Designing a minibinder for the pre-rRNA-processing protein TSR2 homolog

A surface that mixes acidic side chains, exposed backbone and hydrophobic groups poses an awkward chemical problem: a binder must cover the greasy parts without stripping water from polar groups it cannot hydrogen-bond. This site on the TSR2 homolog from Ranunculales is such a surface. All structures and outcomes here are a model's predictions, unverified by experiment.

Target sequence: MNSSILSEGIALTLSQWSALQLAIRNQWGGVDSLQKSGQLVAELFSFFSSSRVSLCIDDLENLLYENMVLSFNTDIEDGSIEEVAEGLMILYEECVQGNYESIEKLRKSRYGAKNLSNHPVGC

Starting binder, 76 residues: PSPLEELKEHLRRILEDPSFTRALKLAARNAPSGTFAIISGGFTVQFPLDENGNPDREDVLAAIEEVDELEEELAQ

The predicted pose of the binder on its target:
């Protein structure tokens, strides 16, 4: 498993998580909200790296929920915790098997959306 | 129930007993001050927390009123 690609996949997943981006933009975690999002990437990477017996999606959901409350003062009740947790589990399982398909989709989605809005030639 | 009714019910439970809410129970243990946000059903409400991580009842009531006003506006 390539650890730098896993970290990238986690960061890309969080960058496309609208609830987290709203919390960062509104600074609900304080002036350091952007820095806290980077710390969350590191904590998620640590979660995947330190578990050897089995990874439990409920533990991942709890980690996300508690971080959003404790670090970002945000109670997320829109179902996106579960969606993000599931996406992260799929991304991790693929990385373990040397499959980077979900990460490639995340890369393309970010490029497509940003390039369309900022494309210099008539988008 | 509609997403706005679900959000209002969540706010009413906070009004009755903030410790009943998992999020505010966690917030009280760490005593964060500042703006607390709830994201539910595509809507966001926010209110301040005191030094113990507790909301003021008037602020929660104001959030409920804001949801009522939004619900009325969307019904037009």
């Amino acid at each position: 498993m390539n650890s730098s690609i896993l970290s990238e996949g986690i960061a890309l997943t969080l960058s496309q998580w609208s609830a987290l981006q709203l919390a960062i933009r509104n600074q609900w975690g304080g002036v350091d909200s952007l820095q806290k999002s980077g710390q969350l990437v590191a904590e998620l990477f640590s979660f995947f790296s330190s578990s050897r017996v089995s990874l439990c999606i409920d533990d991942l959901e709890n980690l996300l929920y508690e971080n959003m409350v404790l670090s970002f003062n945000t109670d997320i009740e829109d179902g996106s915790i579960e969606e993000v947790a599931e996406g992260l589990m799929i991304l991790y399982e693929e990385c373990v098997q040397g499959n980077y398909e979900s990460i490639e989709k995340l890369r393309k989605s970010r490029y497509g959306a940003k390039n369309l809005s900022n494309h210099p030639v008539g988008c | 129930p509609s997403p706005l009714e679900e959000l209002k019910e969540h706010l009413r439970r906070i009004l009755e007993d903030p410790s009943f809410t998992r999020a505010l129970k966690l917030a009280a243990r760490n005593a964060p001050s500042g703006t607390f946000a709830i994201i539910s059903g595509g809507f966001t409400v926010q209110f301040p927390l005191d030094e113990n991580g507790n909301p003021d009842r008037e602020d929660v009531l104001a959030a409920i009123e804001e949801v009522d006003e939004l619900e009325e506006e969307l019904a037009q």

Initially, the binder's first strand paired through Ala37 and Ile39 with the target's backbone between Asn73 and Asp78. Its second helix lay against target Tyr65, Val69 and Leu70, and both its strands touched target Trp28. Each candidate carried substitutions in the binder and was compared with the baseline, the best design so far.

The first candidate changed glycine 41 to asparagine and was predicted to bind neither more strongly nor more weakly. The loop glycine had grazed target Glu77 and Asp78. Asparagine merely brushed Asp78, apparently adding little, and was not kept.

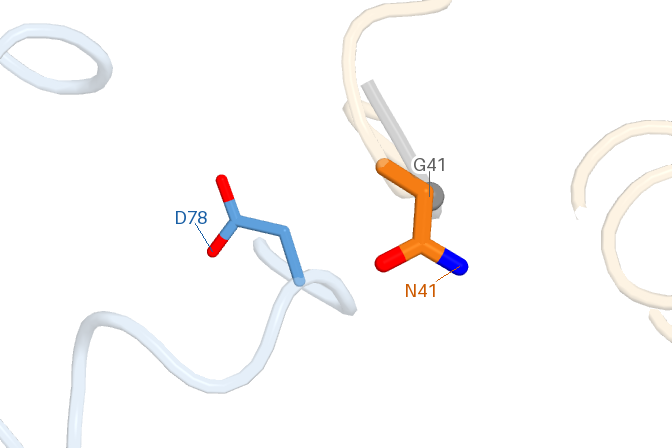
Glycine 41 to asparagine near target Asp78, with the old side chain gray, the new one orange and the target blue. Only one of the repeated predictions is pictured each time, with dashes for its possible hydrogen bonds; the text goes by what most predictions agree on, which may be fewer bonds.

For leucine 26 to serine, asparagine 30 to phenylalanine and alanine 37 to lysine, the computed result was a large loss of binding. The original residues had touched the target's helix and Trp28 and paired with its strand. The candidate could not be placed reliably, so its contacts offered no explanation.

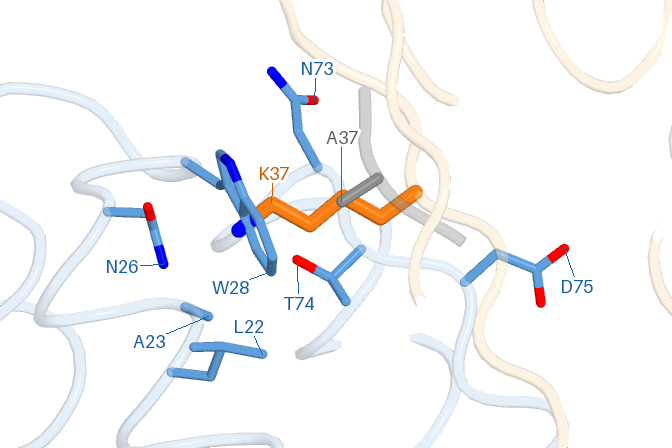
Alanine 37 to lysine, laid onto the earlier pose, with target residues including Trp28, Asn73 and Asp75.

Proline 3 to alanine, alanine 23 to leucine and threonine 35 to valine made for a severe predicted impairment. Binder Leu23 kept alanine's contact with target Val69 but not with Tyr65 or Asp75, and neighboring Arg22 lost its hold on the target's helix. Position 3 stayed off the interface and position 35 still touched target Trp28. No substitution could be blamed individually.

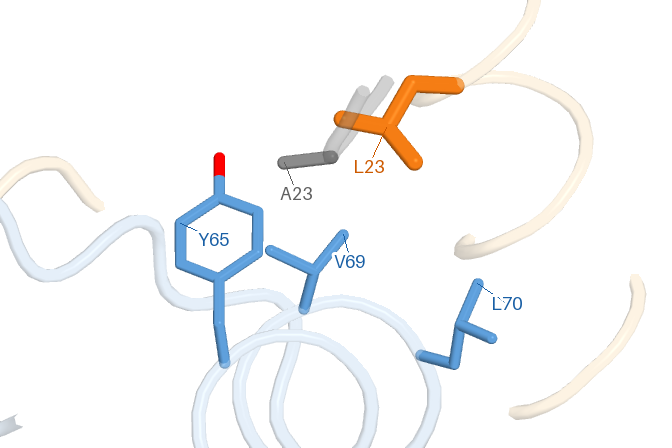
Alanine 23 to leucine near target Tyr65, Val69 and Leu70, with the old binder laid onto the new pose.

In the model, threonine 44 to phenylalanine appeared to boost binding. On the binder's second strand, threonine had reached only target Trp28. Phenylalanine also met target Leu22, His119 and Pro120, while its backbone hydrogen-bonded to His119 and Val121. The large ring probably filled a hydrophobic space and helped recruit the target's C-terminal tail. This candidate became the baseline.

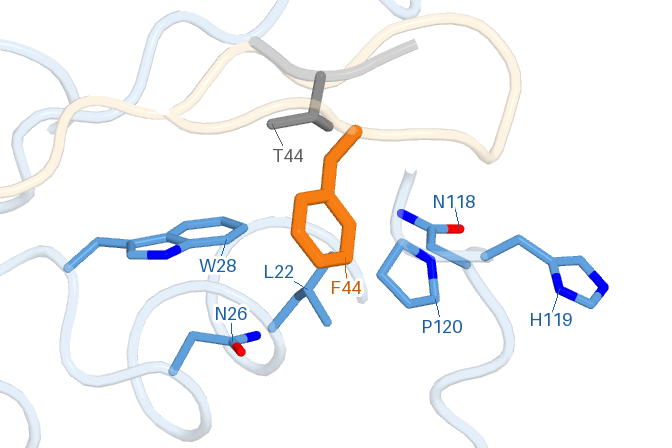
Threonine 44 to phenylalanine among target Leu22, Trp28, His119 and Pro120.

A candidate combining isoleucine 39 to methionine, phenylalanine 44 to tyrosine and leucine 70 to aspartate was predicted to be the weaker binder. Binder Met39 traded target Thr74 for Leu22. Binder Tyr44 kept target Leu22 and Trp28 but lost the tail, as did position 70 in the binder's third helix. Added polarity may have discouraged packing against the tail.

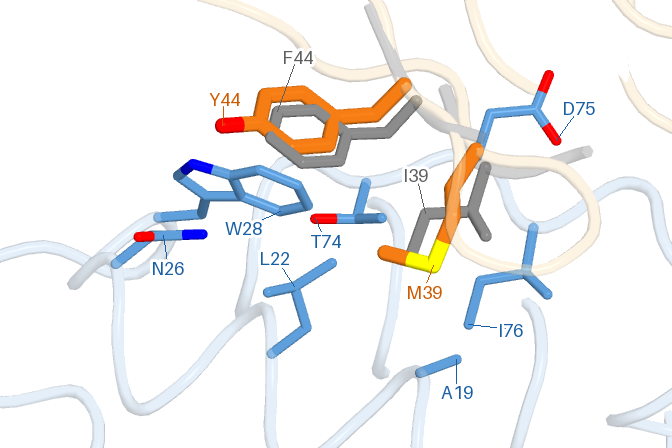
Isoleucine 39 to methionine and phenylalanine 44 to tyrosine, with target Ala19, Leu22, Trp28 and Thr74.

For histidine 10 to leucine, threonine 35 to lysine and glutamine 46 to valine, the computed result was a gain in binding. Position 10, in the first helix, gave up target Asp75 and Glu77. Binder Lys35 left target Trp28 and hydrogen-bonded through its backbone to Asn73, while binder Val46 replaced a hydrogen bond to Trp28 with packing. Hydrophobic cover may suit that indole, although the credit could not be divided. All three were carried into the new baseline.

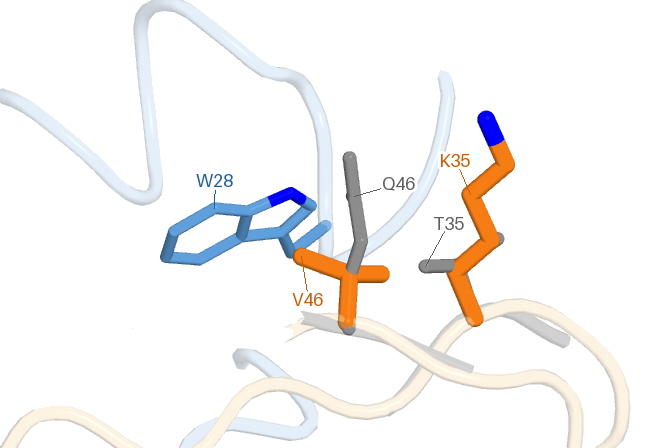
Threonine 35 to lysine and glutamine 46 to valine beside target Trp28.

Isoleucine 39 to methionine, alone, was a predicted impairment. Strand pairing survived, but the side chain exchanged target Asp78 and Pro120 for Leu22 and Ile76. Branched, strand-favoring isoleucine plausibly fitted better than flexible methionine.

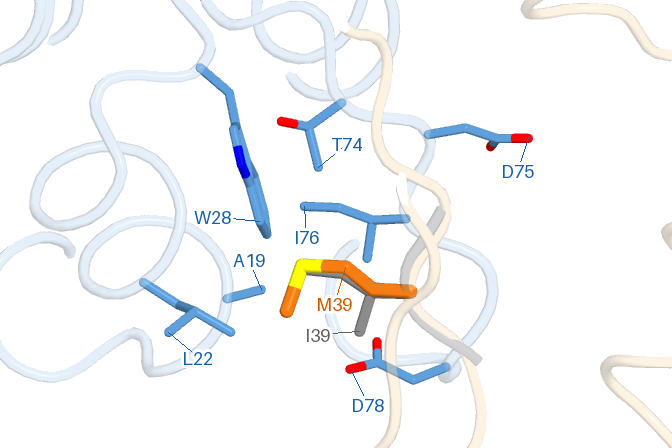
Isoleucine 39 to methionine among target Ala19, Leu22, Trp28, Ile76 and Asp78.

As modelled, glutamate 66 to leucine appeared to compromise binding. This third-helix position moved from target Cys123 to Val121, and binder Gly42 lost its backbone hydrogen bond to Val121. Leucine may have disturbed how the tail lay.

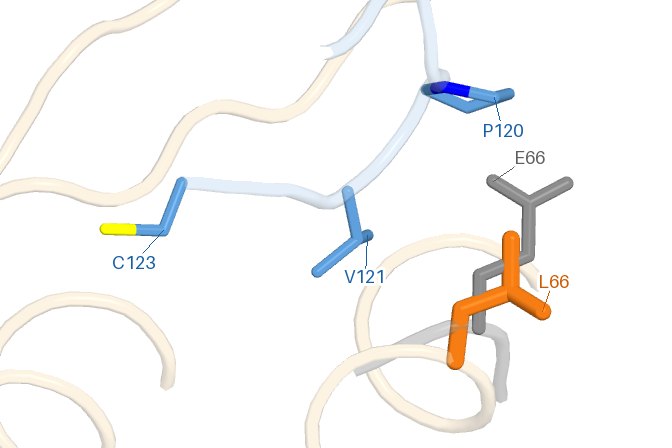
Binder glutamate 66 to leucine beside target Pro120, Val121 and Cys123.

The candidate with leucine 26 to glutamate, alanine 31 to threonine and glycine 41 to arginine was expected to bind more weakly. In the binder's loops, Thr31 reached target Asn73 and Arg41 reached target Asp78. Position 26, however, abandoned target Tyr65 and Val69 and only skimmed Leu70, suggesting that a charge suited this hydrophobic patch poorly.

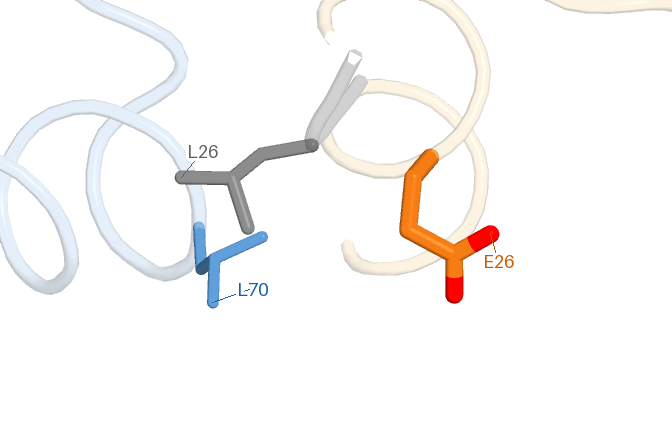
Leucine 26 to glutamate near target Leu70, with the old binder laid onto the new pose.

Returning phenylalanine 44 to threonine gave a large loss in computed binding. Contacts with target Leu22 and the tail from Pro120 to Cys123 vanished at this position, leaving only Trp28. This single reversal supported the ring's role as an anchor.

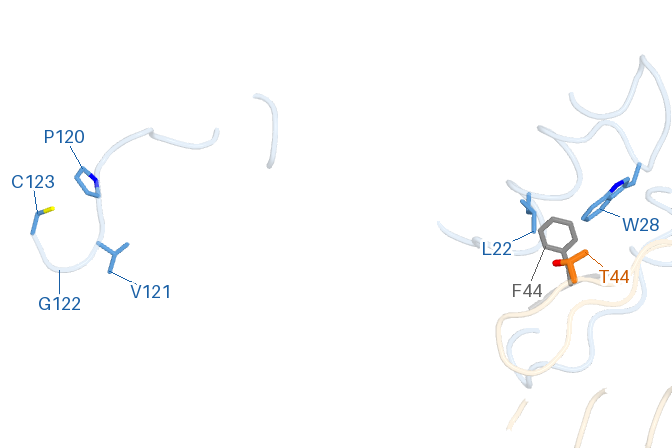
Phenylalanine 44 to threonine with target Leu22, Trp28 and Pro120 through Cys123.

Phenylalanine 20 to methionine, alanine 23 to leucine and alanine 31 to threonine were together a predicted wash, and were not kept. The pose shifted and binder Arg22 again lost its contacts, but binder Thr31 hydrogen-bonded to target Lys36, Leu70 and Asn73, perhaps compensating. Binder Leu23 touched target Val69, while Met20 scarcely reached the target.

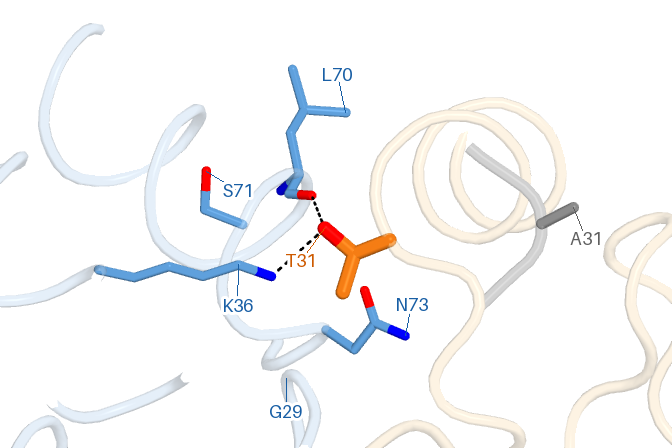
Alanine 31 to threonine among target Gly29, Lys36, Leu70, Ser71 and Asn73, with the old binder laid onto the new pose.

By itself, phenylalanine 20 to methionine appeared neutral in the model, and the baseline stood. Neither residue made steady contact from this loop, which probably explained the tolerance.

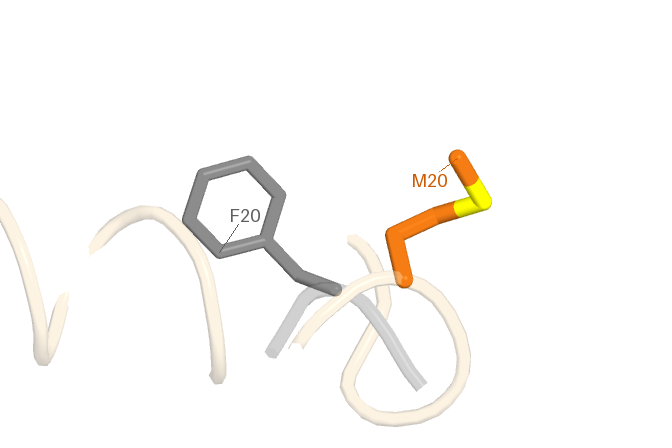
Phenylalanine 20 to methionine, with no target residue close enough to draw.

Built with leucine 26 to glutamate, alanine 28 to serine and alanine 31 to threonine, the next candidate was predicted to bind far more weakly. In a shifted pose, binder Glu26 and Ser28 had no stable partners and Arg22 disengaged. Binder Thr31 still hydrogen-bonded to target Lys36, apparently too little to offset the lost grip on the helix.

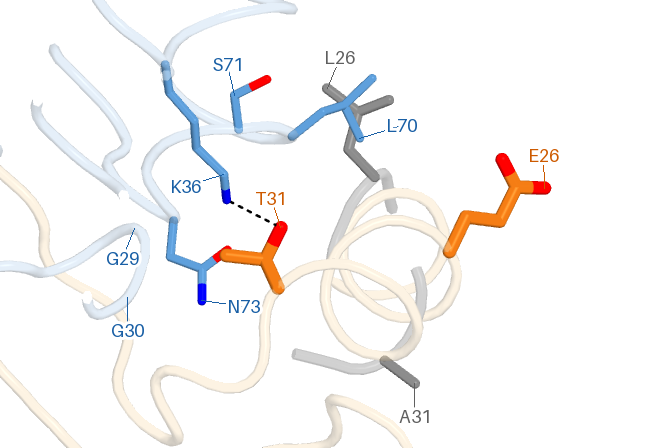
Alanine 31 to threonine and leucine 26 to glutamate near target Gly29, Lys36, Leu70 and Asn73, with the old binder laid onto the new pose.

For arginine 22 to lysine, phenylalanine 43 to glutamine and glutamate 66 to arginine, computed binding fell sharply. Lysine kept target Asn62 and Tyr65 but, despite its charge, lost the salt bridge to target Glu66. Binder positions 43 and 66 released target Val121 and Cys123, respectively, so damage at both helix and tail may have contributed.

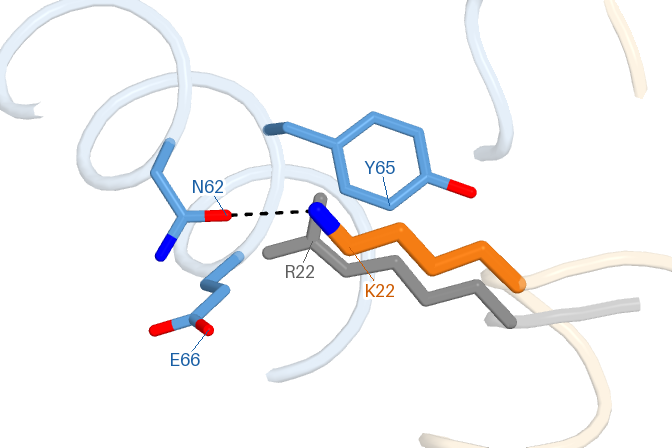
Arginine 22 to lysine beside target Asn62, Tyr65 and Glu66.

Phenylalanine 36 to isoleucine brought a predicted impairment. This first-strand position kept target Asn73 but exchanged Asp75 for Thr74, and binder Lys35 lost its backbone hydrogen bond. A flat ring may lie better along the target's strand.

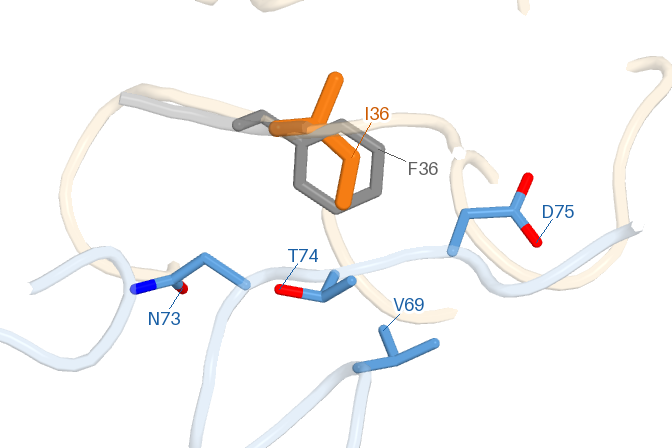
Phenylalanine 36 to isoleucine with target Val69, Asn73, Thr74 and Asp75.

In the model, isoleucine 39 to leucine, phenylalanine 44 to leucine and valine 46 to serine appeared to compromise binding severely. Packing shrank to target Ala19 at position 39, to target Trp28 at position 44, and to nothing steady at position 46. Binder Leu39 kept its backbone hydrogen bonds, suggesting that strand pairing needed the hydrophobic cluster too.

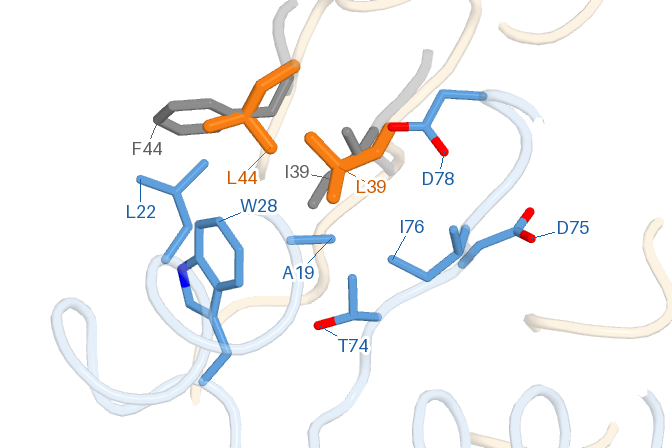
Isoleucine 39 to leucine and phenylalanine 44 to leucine, with target Ala19, Leu22, Trp28 and Thr74.

The candidate with only glycine 41 to arginine was predicted to be neither stronger nor weaker, and was not kept. Arginine rested against target Asp78, which glycine had hardly reached, but formed no salt bridge. Its neutrality pointed toward binder Glu26 as the likelier liability when the two appeared together.

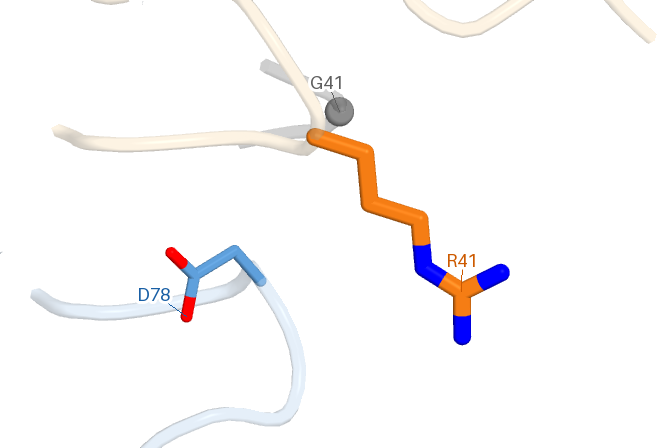
Glycine 41 to arginine beside target Asp78.

The best design overall carried histidine 10 to leucine, threonine 35 to lysine, threonine 44 to phenylalanine and glutamine 46 to valine. It was predicted to bind far better than the start, with a confidently modelled interface.

Final binder: PSPLEELKELLRRILEDPSFTRALKLAARNAPSGKFAIISGGFFVVFPLDENGNPDREDVLAAIEEVDELEEELAQ

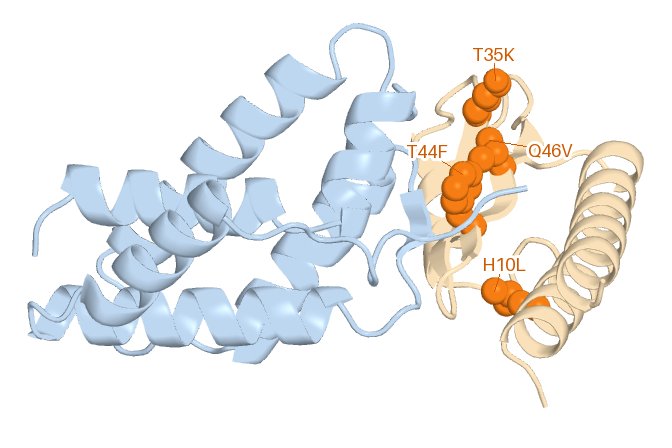
The final complex, with the target pale blue, the binder pale orange and side chains that differ from the start as orange spheres.

The predictions favor a binder that pairs with the target's strand and builds a hydrophobic cluster around target Leu22, Trp28 and the tail. On the binder, single substitutions support phenylalanine at 44 most strongly, along with isoleucine at 39, phenylalanine at 36 and glutamate at 66. Evidence from combinations also favors binder Leu26 and Arg22 against the target's helix, Phe43 against its tail, and Leu10, Lys35 and Val46 as a set. Binder positions 20 and 41 tolerated what was tried without benefit. The predictions argue against shrinking the ring at 44, making 26 polar or charged, and assuming that similar hydrophobic side chains are interchangeable along the first strand.